The target was Protein yippee-like, from Mesangiospermae.

Target sequence: MGRLFVVNLEGQIYSCKFCRTHLALYEDIISKSFHSRHGKAYLFNKVVNVCLGKIEERLMMTGMHTVADIFCVGCGSMVGWKYETAHEKNQKYKEGKSVLERFKVLGPDESSHWGVSHEADAGGSEGDDV

Starting binder sequence: PSPEELERKLEELARELAREVRRLVRESRGLTYKELKKKILKAFSEKIQAMKKLGEEYGMTEEVFEIVFEKAEEIARMVRRALERLERRYRRR

This is the structural model for those sequences.
Amino acid sequence: MGRLFVVNLEGQIYSCKFCRTHLALYEDIISKSFHSRHGKAYLFNKVVNVCLGKIEERLMMTGMHTVADIFCVGCGSMVGWKYETAHEKNQKYKEGKSVLERFKVLGPDESSHWGVSHEADAGGSEGDDV
Amino acid sequence: PSPEELERKLEELARELAREVRRLVRESRGLTYKELKKKILKAFSEKIQAMKKLGEEYGMTEEVFEIVFEKAEEIARMVRRALERLERRYRRR
């Protein structure tokens, strides 16, 4: 419980799988074609109720980026990453956008249910539109 | 086509990249760190494209994509670590 302010979203909500904190809206999906080492991931125009980790350089399939992992404010789970900069011109559309890993969240048409276990996650190569 | 055969071919591509990176470092006399980094990142990008093309030859199913992606992540980490070591060497100059 490190955060006192939680934004409540209205509409078709993606929420944290473990604690149900609202993270993003369906309408803010930019791309469903992203991937992490743990499965499918979605790029969102806006994500709320997350804390940023350390900003660091990561070499991705599409080149060098600076990114920060993002963590759910409700439970501390790592749920994805945020792009700060992209070195390649054709990748700059990602800047300021965030990725949520699909298996870390519940989508708008999924019934409420508890996650089965909290997984330790070392982060990973952040995916790419392939 | 078998996942094991794909993994072997991807591993060979990874080894080719490792050899190319070592060659670029050996032949880097007169280059700045930025110039060497650019050459290494270009080699990385070309190898990623080769891996993607190989995956396409196997049909690029979800399983094939995950295999390609996992190897691509591995070589990305290897190249990043190499660049970090090179940057430290250039800073001592």

All structures and binding effects described here were predicted by computer, and none was measured in a laboratory.

The first candidate carried F65Y, in the binder's third helix, where F65 packed against target H35 and V130. It was a poorer predicted binder than the starting design, which remained the baseline. No reliable binding pose emerged, perhaps because the site could not accommodate the added hydroxyl.

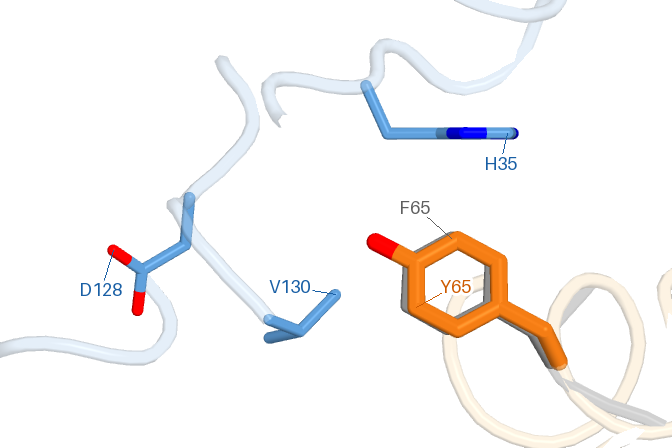
F65Y overlaid on the earlier pose near target H35, D128 and V130, with the old side chain gray, the new one orange and target residues blue. The close-ups each come from a single predicted structure, whose polar contacts are dashed; the text follows the consensus of the predictions, so the two can differ.

Next door, E66M replaced a glutamate that only grazed target H35. This candidate was predicted to bind much more tightly and became the baseline. M66 brushed target H35 and S36, too lightly for the contacts to explain the gain. An uncharged, flexible side chain may simply have suited this edge better.

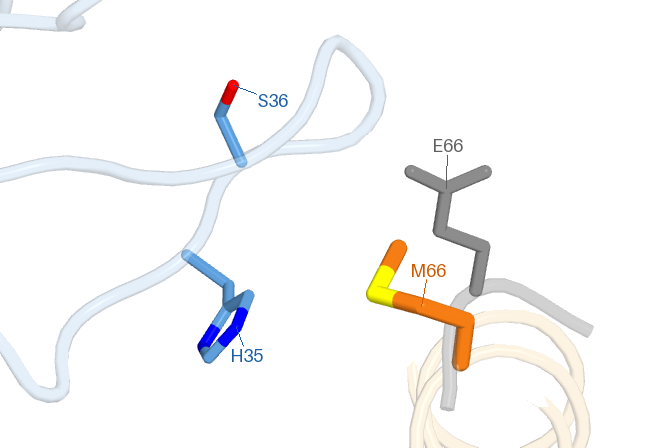
E66M beside target H35 and S36.

L41M, F65D and A72P came together. In the second helix, L41 rested on target L59 and M64; in the third, F65 met target H35 and A72 met target M61. The candidate ranked far lower, with no dependable pose, and was dropped. Proline disrupts helices and aspartate puts a charge in place of a ring, but neither could be singled out.

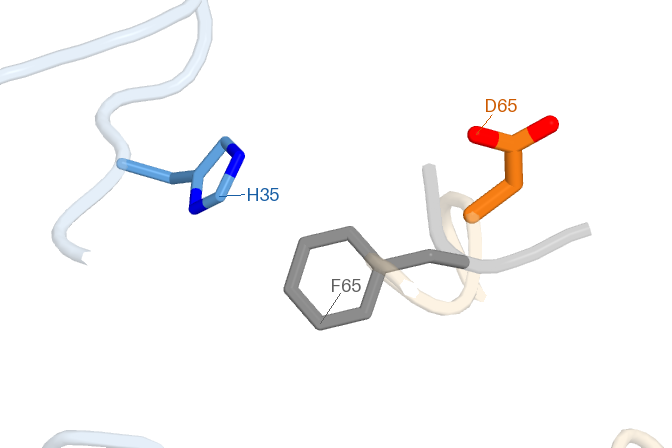
F65D overlaid on the earlier pose beside target H35.

Another candidate combined F65Y, A72I and R80I. Besides altering the contacts with target H35 and M61, it replaced an arginine that formed a salt bridge with target E57. Predicted binding was much weaker, and the baseline stood. The pose was uncertain. F65Y had already hurt alone, and isoleucine may have crowded the space that A72 occupied.

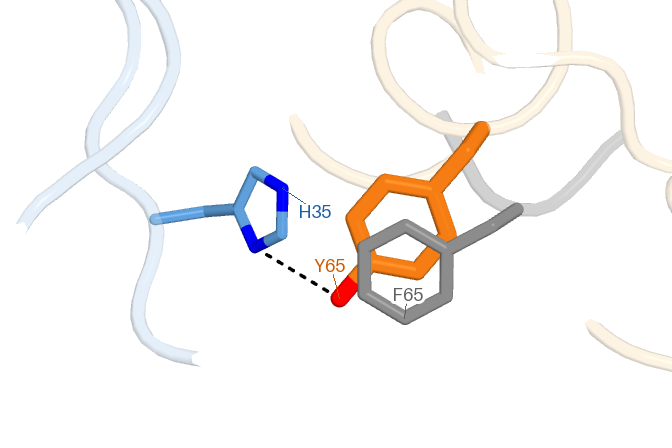
F65Y next to target H35.

F69Y added a hydroxyl to a third-helix ring lying against target H35, S36 and M61. The result was a poorer predicted binder and was not kept. Y69 retained those contacts and hydrogen-bonded to the backbone of target H35, so the contacts gave no clear reason for the loss.

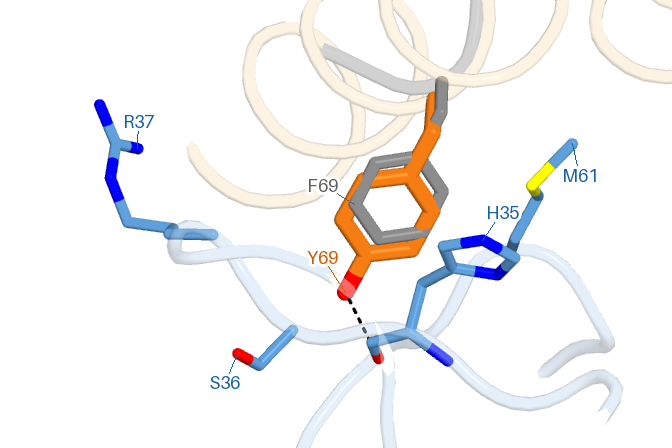
F69Y among target H35, S36, R37 and M61.

A76E changed a third-helix alanine that sat against L59, on a target strand. The candidate ranked far below the baseline and was discarded. It had no reliable pose, probably because a larger, charged side chain fitted badly against leucine.

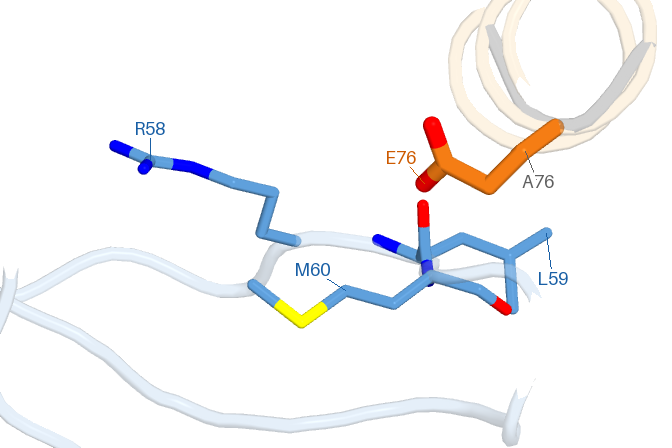
A76E overlaid on the earlier pose near target R58, L59 and M60.

In the second helix, F44I replaced a ring that also packed on target L59. This candidate was predicted to bind far more weakly and was set aside. The complex could not be modelled with confidence, and the shorter, branched isoleucine may have failed to fill the ring's space.

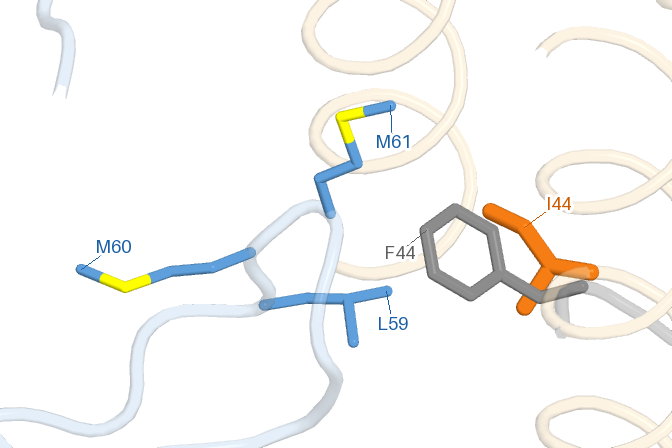
F44I overlaid on the earlier pose near target L59, M60 and M61.

F44Y gave the same L59-facing ring a hydroxyl. The candidate ranked about level with the baseline, which stayed in place. Y44 still packed on target L59 and added a hydrogen bond to the backbone of target M60. That bond may only have repaid the cost of taking the hydroxyl out of water.

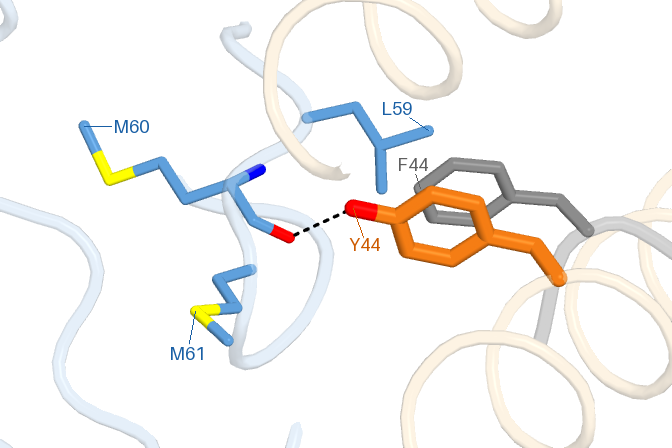
F44Y beside target L59, M60 and M61.

F44Y and F69Y were then combined with R80M. The two phenylalanines had covered target L59 and target H35, S36 and M61, respectively, while R80 paired with target E57. This was a better predicted binder, and all three mutations entered the baseline.

Y44 again bonded to the target M60 backbone, Y69 now lay against target S36, R37, M61 and V130, and M80 traded the salt bridge for packing on target L59 and M64. Since neither tyrosine had helped alone, wider hydrophobic coverage by M80 was a plausible explanation. R80M was never tested by itself, however, and the mutations may have depended on one another.

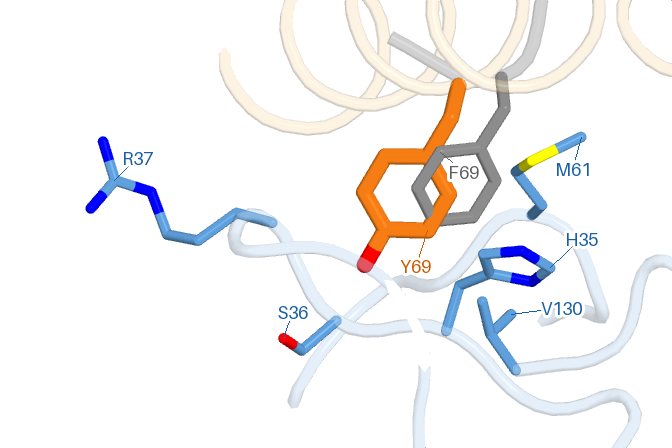
F69Y among target H35, S36, R37, M61 and V130.

E5D shortened a first-helix glutamate that had no lasting contact with the target. Predicted binding was essentially unchanged, and the mutation was not adopted. D5 also stayed clear of the target, consistent with a position outside the interface.

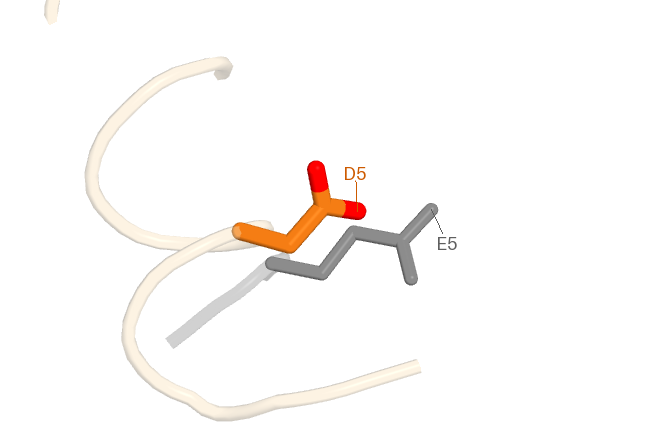
E5D, with no target residue near enough to be drawn.

L41G, E62D and V68A shortened three side chains at once. L41 had packed on target L59 and M64, while in the third helix E62 hydrogen-bonded to target H35 and V68 skimmed target M61. The candidate ranked much lower and was dropped. No convincing pose remained. Lost packing, shorter reach and glycine's weakening of a helix could each have contributed.

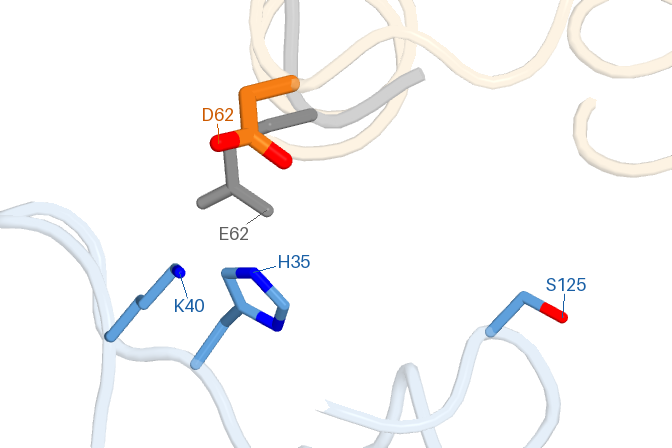
E62D near target H35, K40 and S125.

I48L swapped a second-helix isoleucine, packed against target M61, for its isomer. It made a far poorer predicted binder, so I48 was retained. L48 still touched target M61, leaving the loss unexplained by contacts, though the position of the branch may have mattered to the fit.

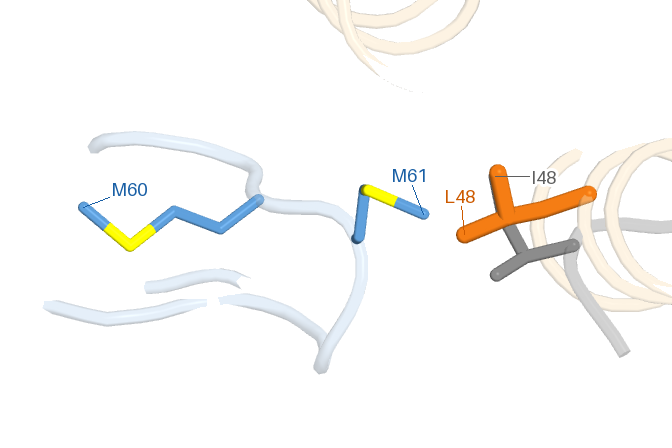
I48L beside target M60 and M61.

Y69W enlarged the ring that met target S36, R37, M61 and V130. The candidate was predicted to bind more weakly, and the baseline held. W69 kept the same partners, but binder E62 lost its hydrogen bond to target H35, suggesting that the bulkier ring had disturbed the neighboring fit.

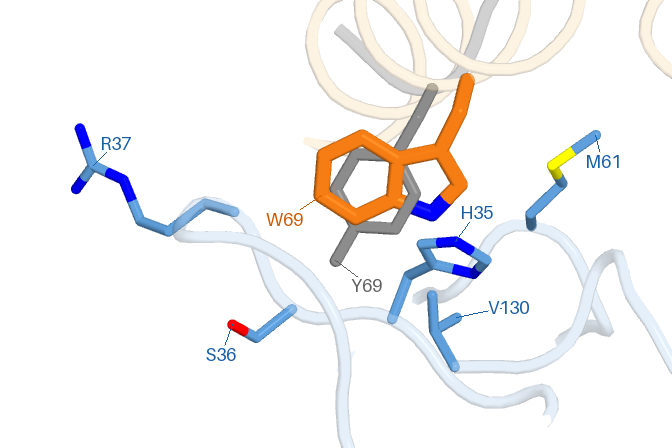
Y69W among target H35, S36, R37, M61 and V130.

L41D placed an acid where leucine had packed on target L59 and M64. This candidate ranked far lower and was not kept. D41 lost target L59 and scarcely reached M64, and binder M66 no longer packed on target H35. A short, charged side chain was probably a poor match for this hydrophobic patch.

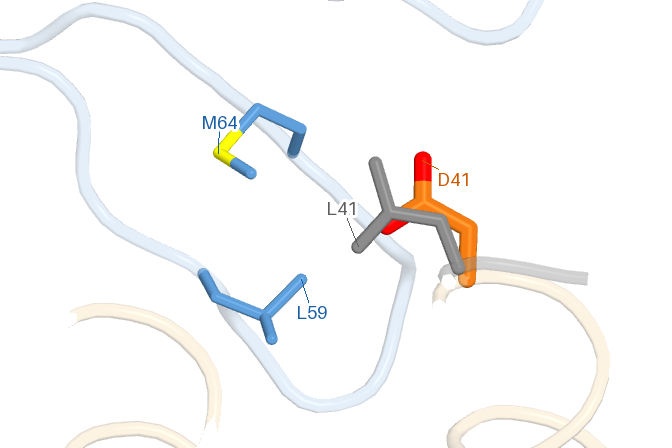
L41D near target L59 and M64.

Y44W, F65L and V79A were tested together. Y44 had packed on target L59 and bonded to the M60 backbone, F65 had met target H35, and third-helix V79 had rested on target L59. The combination was a much poorer predicted binder and was discarded.

W44 spread over target L59, M60 and M61 without the hydrogen bond, L65 made no persistent contact, and A79 only brushed target L59. Binder Y69 also left target S36. Binder E73 gained packing and a backbone hydrogen bond with target R37, apparently too little to offset these losses.

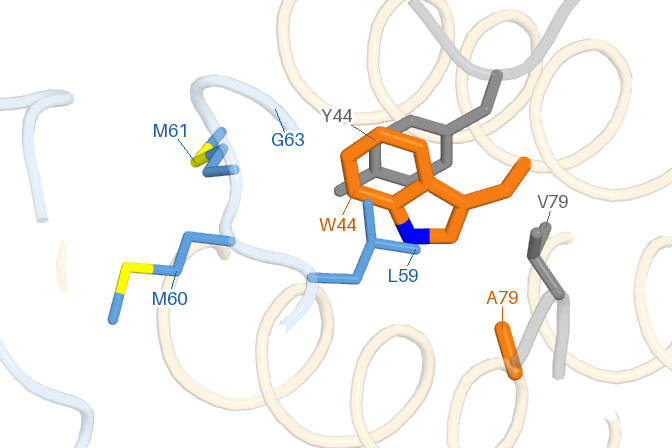
Y44W and V79A near target L59, M60, M61 and G63.

Y44M replaced the tyrosine on target L59 and the M60 backbone with a flexible chain. Predicted binding became far weaker, and Y44 stayed. There was no reliable pose. Together with F44I, this suggested that the site needed an aromatic ring, and that hydrophobicity alone was insufficient.

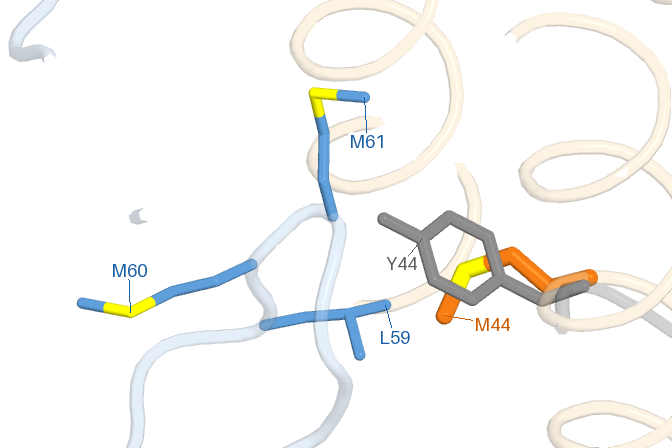
Y44M overlaid on the earlier pose near target L59, M60 and M61.

Another candidate joined L41F, Y69F and A76V. L41 and A76 both touched target L59, with L41 also on M64, while Y69 lay against target S36, R37, M61 and V130. It ranked far below the baseline and was dropped. The pose was uncertain. Phenylalanine had served at 69 before, so crowding around target L59 seemed the likelier cause, though it was not isolated.

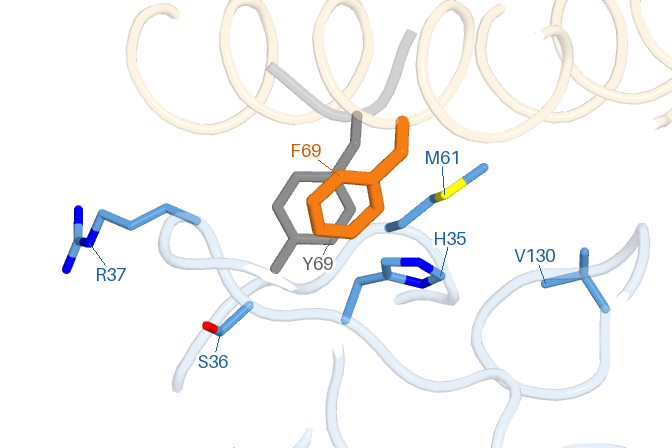
Y69F among target H35, S36, R37, M61 and V130.

E70Y changed a third-helix glutamate that had no consistent target contact. The candidate was predicted to bind more tightly and became the baseline. Y70 packed on target R37 and hydrogen-bonded to its backbone, while binder E62 gained packing on target K40 and binder M66 on R37. Tyrosine offers both a flat face for arginine to lie against and a hydroxyl, which probably helped secure this target loop.

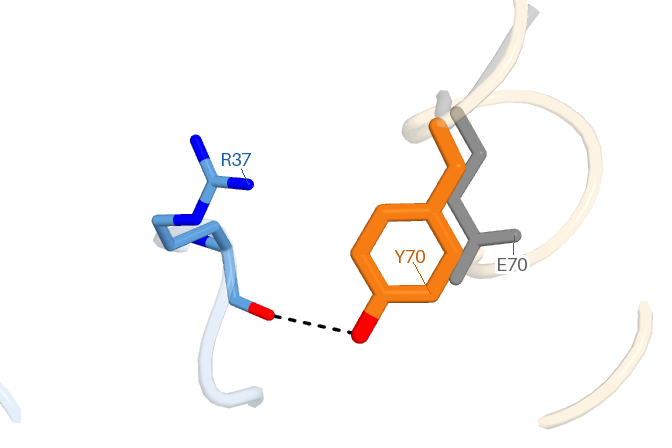
E70Y beside target R37.

Y44L, Y69S and E73N were introduced together. Y44 had engaged target L59 and M60; Y69 had covered target H35, S36, R37, M61 and V130 and bonded to the R37 backbone; and third-helix E73 had formed a salt bridge with target R37. The candidate was a far poorer predicted binder, and the baseline was kept. No trustworthy pose was found, plausibly because both rings and the charge pair were removed at once.

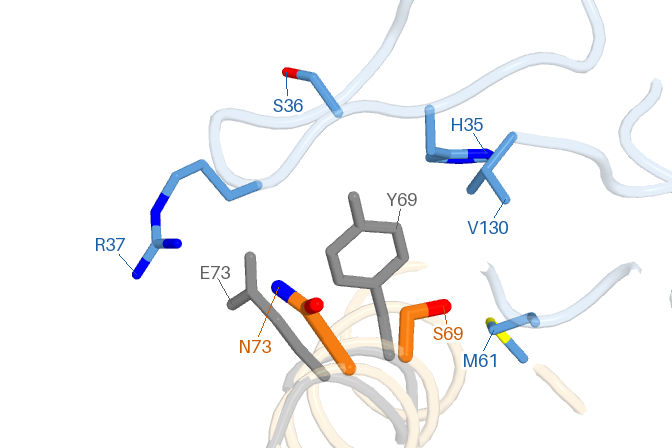
Y69S and E73N overlaid on the earlier pose near target H35, S36, R37, M61 and V130.

The best design carried F44Y, E66M, F69Y, E70Y and R80M. It ranked far higher than the starting design, and its interface was predicted with confidence.

Final binder sequence: PSPEELERKLEELARELAREVRRLVRESRGLTYKELKKKILKAYSEKIQAMKKLGEEYGMTEEVFMIVYYKAEEIARMVMRALERLERRYRRR

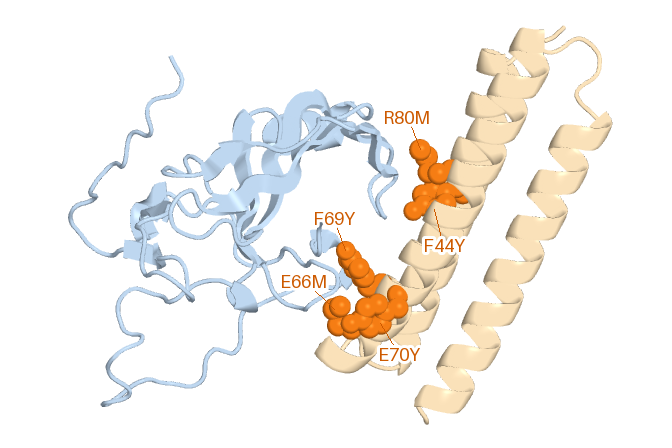
The final complex, with the target pale blue, the binder pale orange and the side chains that differ from the start as orange spheres.

Overall, the predictions favored close hydrophobic packing on target L59, M61 and M64, supplied by binder L41, I48, V79 and M80, with phenylalanine or tyrosine at 44. Small alanines at binder 72 and 76 appeared to suit this patch, although the evidence for 72 came only from combined mutations.

Along the target loop from H35 to K40, they favored binder F65, methionine at 66 and tyrosine at 70. Position 69 took phenylalanine or tyrosine, the latter helping only as part of a combination. Binder E62 and E73 supplied salt bridges to target K40 and R37, though neither was tested alone.

The predictions argued against acids at binder 41 or 76, loss of the ring at 44, tyrosine at 65 and tryptophan at 69. Even leucine for isoleucine at 48 was costly, suggesting that this target asks for the right side-chain shape as well as the right chemistry.